Interviewer: The target is a DUF4253 domain-containing protein from Streptomyces.

Target sequence: MSDGPVSDAADWWMRLYSRRSQTNLYPLLLEYPDDSVEPVGGDYEVAADAASYFRSEWTDDAWPPFKEWPGLATPAATVTDADACAAALATAVARDGRARCLALVQVARGADAPAALSWLGMTNHMTAQELSAVLRSWEDRFGVRVVGLGHGSLYVSVAAPPTDVHQARVLAAEHYLTCPDIFYEYPEVDWSTYHEELMKDREWRFWWD

Starting minibinder: SGEEVEITPEQVAENFEAHGEQRLFLVRQTDDDQAVFDQVYIDDDGDTVTNRYRIVAEGGDISAKYIQQTIEKN

Structure prediction before any mutation:
Amino acid sequence: MSDGPVSDAADWWMRLYSRRSQTNLYPLLLEYPDDSVEPVGGDYEVAADAASYFRSEWTDDAWPPFKEWPGLATPAATVTDADACAAALATAVARDGRARCLALVQVARGADAPAALSWLGMTNHMTAQELSAVLRSWEDRFGVRVVGLGHGSLYVSVAAPPTDVHQARVLAAEHYLTCPDIFYEYPEVDWSTYHEELMKDREWRFWWD
Amino acid sequence: SGEEVEITPEQVAENFEAHGEQRLFLVRQTDDDQAVFDQVYIDDDGDTVTNRYRIVAEGGDISAKYIQQTIEKN
Repeated sequence: MSDGPVSDAADWWMRLYSRRSQTNLYPLLLEYPDDSVEPVGGDYEVAADAASYFRSEWTDDAWPPFKEWPGLATPAATVTDADACAAALATAVARDGRARCLALVQVARGADAPAALSWLGMTNHMTAQELSAVLRSWEDRFGVRVVGLGHGSLYVSVAAPPTDVHQARVLAAEHYLTCPDIFYEYPEVDWSTYHEELMKDREWRFWWD
Repeated sequence: SGEEVEITPEQVAENFEAHGEQRLFLVRQTDDDQAVFDQVYIDDDGDTVTNRYRIVAEGGDISAKYIQQTIEKN
């Protein structure tokens, strides 16, 4: 028998995901072929924390109605079903009509994948170390899990979306500070209602040019 | 070992901690319920070492197996 691409990438993603805490290997769905990932060995660093990044990136009136950076969006009271949400997104991503390959990354948490891989997708805006810090914070606050990386795309599942309008508005500001390109380049993204979509969505998709 | 060896997920983690030169590994399917991935690193002699691992889906669980090592002299 000859080796080939994984034919049921979502099923294999879920199987590998279930063992991640024992193997220290985290599954990702990558666009195939993907040259935005440069696998480099050795240690990696994550930036100090997401709050430091957001504070440094904030400019006056960056995201209405806030005049100053309002601090981090408050965490969800309870985060459950994060693994189930990640599995559902893996199924959706594997079947979205784009060519995918399945990869394993030597990290304890998917949030660290950008830093560990020196991922280039967001480099027009931020460092991979800063993105991993933001993703760690979203993992902790909203049950976010990294599922897929493309050329400049990031796909994450969200187990605990915001349930309060103020929480959602602050989180929308965090999305803008992390990935402004989706607000400038995607005409279907409505700045005035983005926070309302965050209260419903169990997946976030980011793209940097 | 030149033969296939059953290893635990924890032993996979230990092997990758010992040889952490590569962080990204492509998974390839070899059968309906089996896949493989390769760990590649440069040893102390400067030779390229490839360790191949097999992932086997049995009874709804995944077992990791170490299956072979290849050494390429540089």

All structures and changes in binding discussed here are computed predictions, unconfirmed by measurement.

What does Q34→F do in the binder's third strand, where glutamine grazes target W12?

Designer: Computed binding goes down. Phenylalanine also only grazes W12. Contacts appear with target R15 and R19, but others go, including binder R28's salt bridge to target D3, and the losses may outweigh the gains.

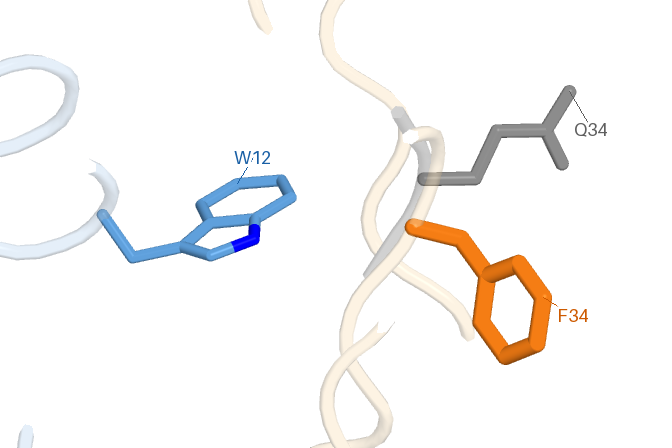
Q34→F beside target W12, with the old side chain gray, the new one orange and target residues blue. Dashes in these pictures mark polar contacts in a single prediction; the text goes by what most predictions agree on, which may be fewer bonds.

Interviewer: Binder loop residue E21 makes a backbone hydrogen bond with target G41. What about E21→D?

Designer: It scores below the start. Aspartate only skims target V40, G41 and G42, and binder Q29 loses several contacts. The charge is unchanged, so the shorter side chain may favor a different loop shape.

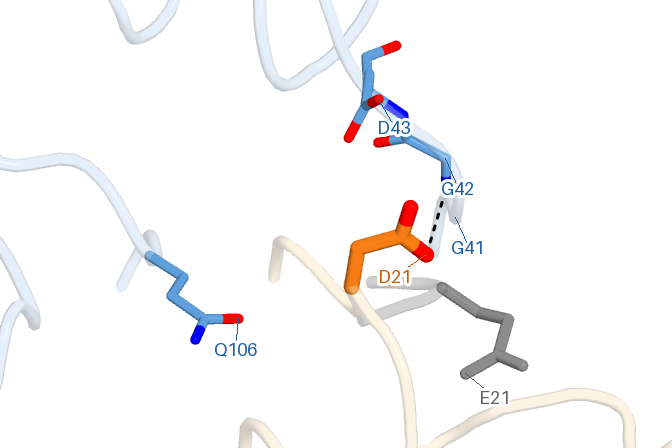
E21→D near target G41, G42, D43 and Q106, with the old binder laid onto the new pose.

Interviewer: And E21→Y, at that same backbone contact?

Designer: That design is less likely to bind, by the model. Tyrosine rests against target P39 and its backbone bonds to V40, but the pose shifts. The binder's first helix loses contacts with target Q22 and T23, a plausible cost.

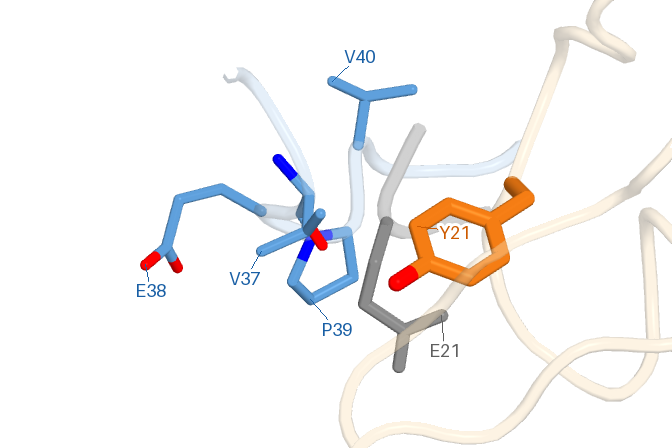
E21→Y near target V37, E38, P39 and V40, with the old binder laid onto the new pose.

Interviewer: In that helix, E10 lies against target Q22. How does E10→H fare?

Designer: Computed binding falls, so the start remains the current lead. Histidine finds no lasting target contact, perhaps because its ring cannot lie along Q22 as flexible glutamate does.

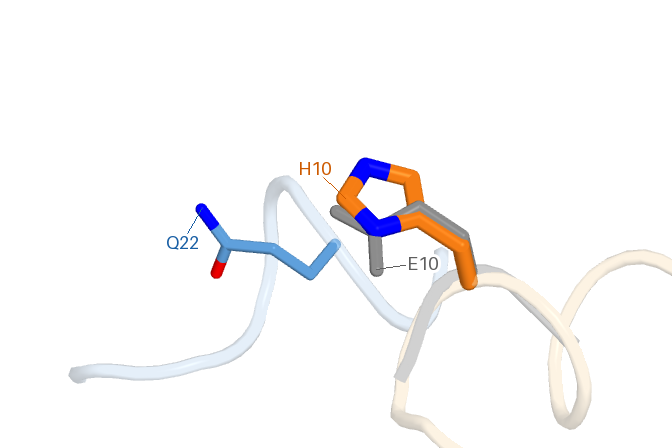
E10→H beside target Q22.

Interviewer: Further along the helix, F16 touches target L25. What happens with F16→V?

Designer: Computed binding goes up sharply, and this becomes the current lead. Valine sits against target Q106, while binder I62 gains contact with target R19. A smaller nonpolar side chain may let the binder settle more comfortably.

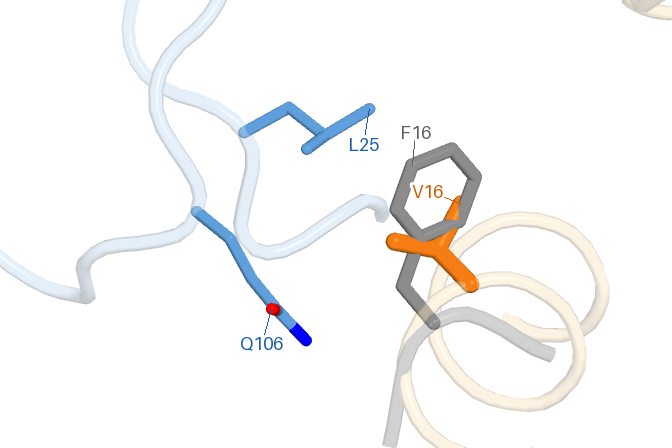
F16→V with target L25 and Q106.

Interviewer: From there, what does V16→E do at that Q106 contact?

Designer: It scores far below the current lead, so valine stays. Glutamate hardly reaches Q106, and binder P9 replaces A13 against target T23. The likely penalty is a charge in a partly buried spot near nonpolar target L25.

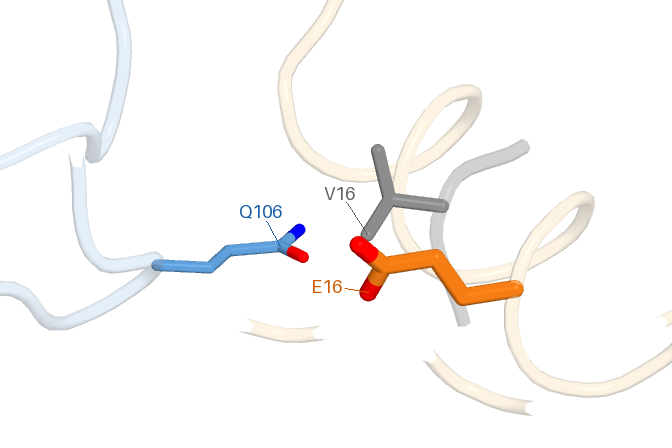
V16→E beside target Q106, with the old binder laid onto the new pose.

Interviewer: K65, in the binder's fifth strand, has no consistent target contact. What about K65→I?

Designer: The design is more likely to bind, by the model, and the current lead now carries V16 and I65. Isoleucine has no consistent contact either, but binder G20 and I62 gain hydrogen bonds to target G42 and R19, and binder Q29 meets target D8. Isoleucine favors strands and might steady the fold, though the contacts don't establish a cause.

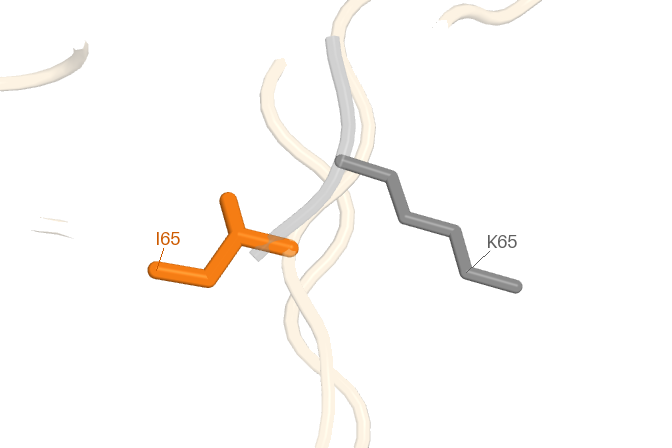
K65→I, with no target residue close enough to be drawn.

Interviewer: Binder I55, in the fourth strand, leans on target W12. How does I55→M compare?

Designer: It scores about level, so isoleucine stays. Methionine reaches both W12 and target L16, while binder I62 trades its packing against target R19 for W12. Either nonpolar side chain seems adequate here.

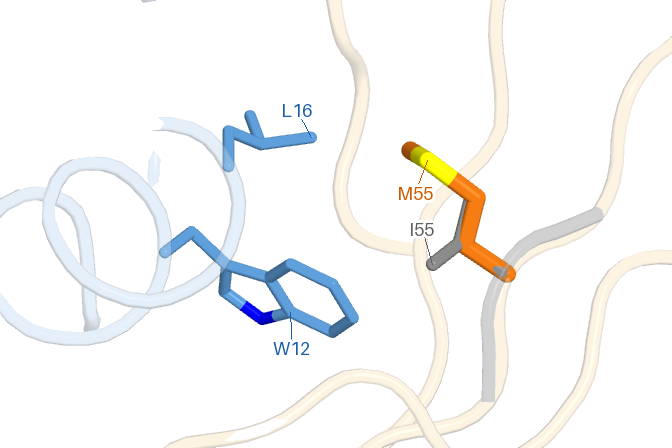
I55→M with target W12 and L16.

Interviewer: Back at the contact with target Q22, what does E10→R do?

Designer: Computed binding hardly moves. Arginine only brushes Q22, which suggests that neither close packing nor negative charge is essential there.

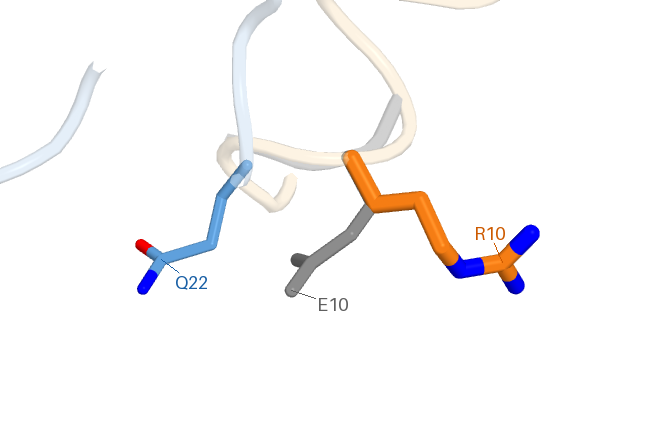
E10→R beside target Q22.

Interviewer: A13, in the same binder helix, touches target T23. And A13→R?

Designer: It is about as likely to bind, by the model. Arginine keeps T23 and adds target N24. There appears to be room, but restraining a long side chain may offset the extra contact.

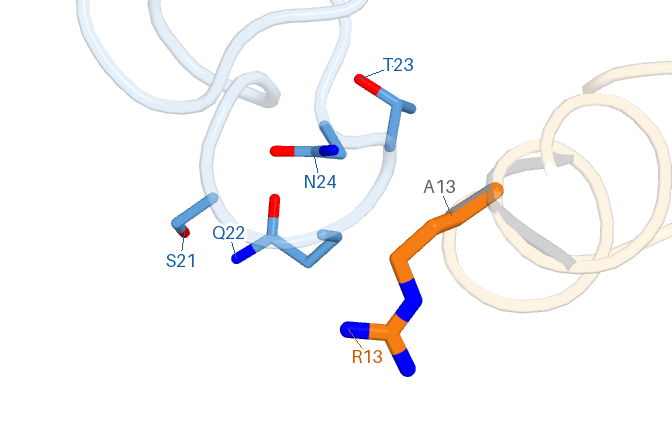
A13→R with target S21, Q22, T23 and N24.

Interviewer: Binder loop residue R23 touches target Y44 and A116, hydrogen-bonds to the backbones of G42 and Q106, and pairs its own backbone with Q106. What follows from R23→I?

Designer: Computed binding holds steady. Isoleucine loses the side-chain hydrogen bonds but keeps the backbone pairing and lies against target P39, Q106 and A116. Nonpolar packing may compensate, as may binder R28's regained salt bridge with target D3.

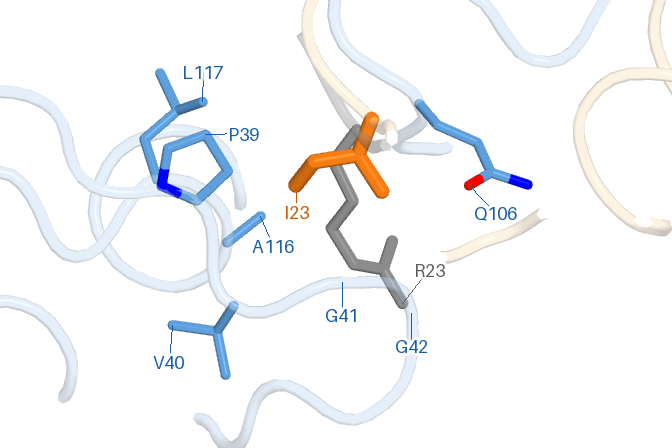
R23→I among target P39, G42, Q106, A116 and L117.

Interviewer: In the current lead, E21 only skims target V40 and G41. What about E21→R?

Designer: The two designs score alike. Arginine's backbone bonds to G41 and binder E17 bonds to target Q106, but binder G20 loses its bond to target G42. These changes may cancel.

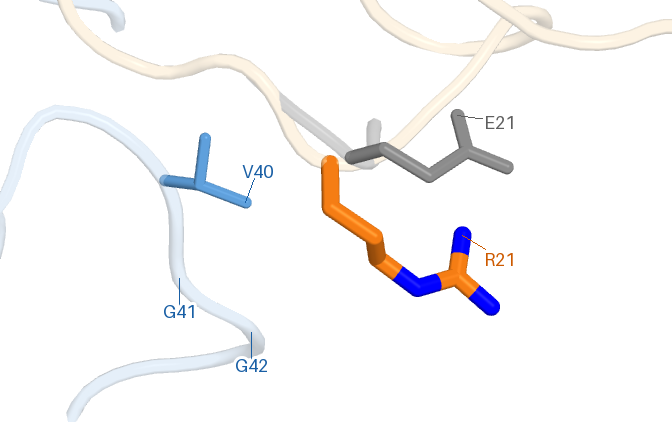
E21→R with target V40, G41 and G42.

Interviewer: And the replacement E21→V, at that same light contact?

Designer: Computed binding is essentially unchanged, and glutamate stays. The same two bonds form, this time without losing G20's, so hydrogen bonds alone don't explain this position. Loop shape may matter more than charge, although aspartate and tyrosine were compared in the starting design.

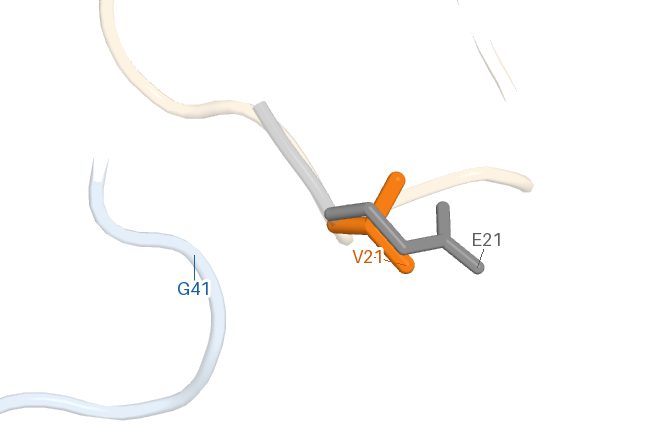
E21→V beside target G41.

Interviewer: L26, in the binder's first strand, lightly touches target Y32, L102 and A103. How does L26→F do?

Designer: It scores roughly even with the current lead. The ring fits against target L30, C101 and A103, and binder R23 adds a backbone bond with target V40. The contacts don't explain the lack of gain.

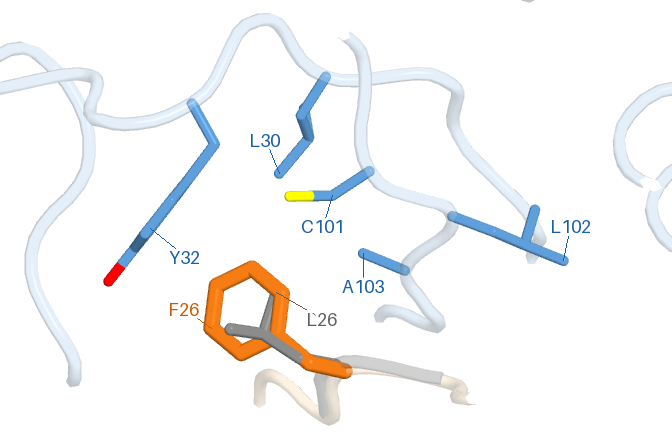
L26→F among target L30, Y32, C101, L102 and A103.

Interviewer: Binder Q22, in the loop, makes glancing contact with target G41 and Q106. What about Q22→Y?

Designer: By the model, binding is about equally likely. Tyrosine lies against target P39, but binder G20 loses its bond to target G42, and binder F25 its packing against target L104. That looks like an even trade.

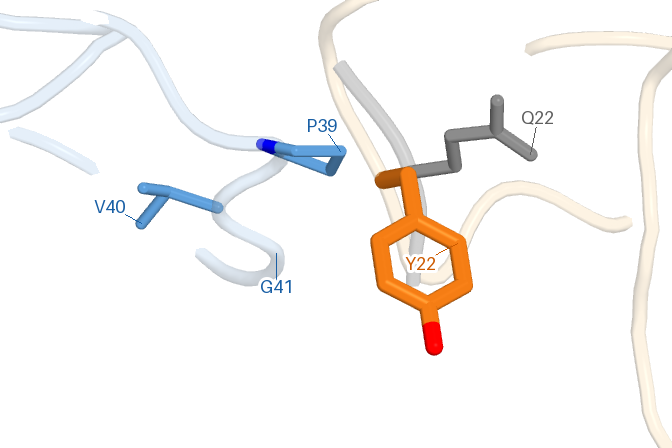
Q22→Y with target P39, V40 and G41.

Interviewer: What does E10→T do where glutamate meets target Q22?

Designer: Computed binding stays about the same. Threonine, like arginine, only brushes Q22. Light contact may suffice, since only histidine loses touch and scores below its comparison design.

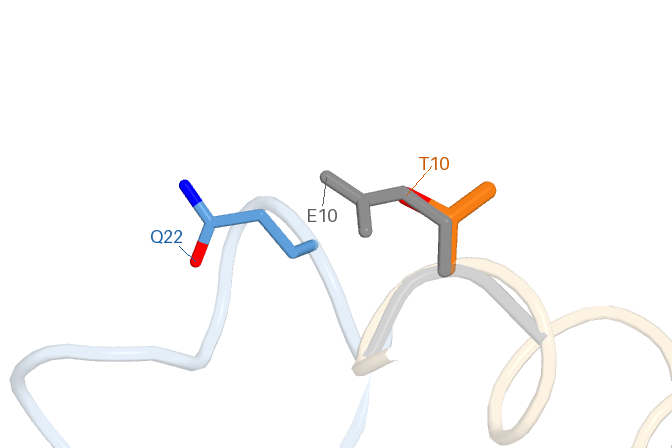
E10→T beside target Q22.

Interviewer: Which design ranks highest overall?

Designer: The one carrying F16→V + K65→I, which is far more likely to bind than the start, by the model, and has a confidently predicted interface.

Its sequence: SGEEVEITPEQVAENVEAHGEQRLFLVRQTDDDQAVFDQVYIDDDGDTVTNRYRIVAEGGDISAIYIQQTIEKN

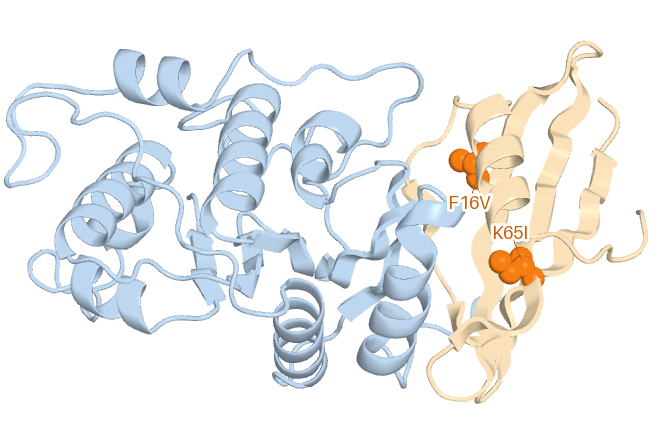
The whole final complex, with the target pale blue, the binder pale orange and side chains that differ from the start as orange spheres.

Interviewer: What does this target want from a binder?

Designer: The predictions favor an interface built on backbone pairing, from binder G20, R23, F25 and V27 to target G42, Q106, L104 and L102, respectively. Nonpolar side chains surround it: binder L24 meets target P39 and L117, while binder F25 and F37 cover target L25 and L104. Binder A35, I55, A57 and I62 line the target helix bearing W12, R15 and L16. Binder Q29 adds hydrogen bonds to target S7 and D8, and binder D61 a salt bridge to target R19. Most of these positions are never varied, so their importance is inferred from the modelled structure.

The clearest predicted preferences in the binder are a small nonpolar residue at 16, where valine scores far above phenylalanine and glutamate, and isoleucine over lysine at 65, outside the direct contacts. Position 10 accepts glutamate, arginine or threonine, and 21 accepts glutamate, arginine or valine. The replacements at 13, 22, 23, 26 and 55 make new contacts without raising computed binding. The predictions favor avoiding bulk or negative charge at 16, histidine at 10, aspartate or tyrosine at 21, and phenylalanine at 34.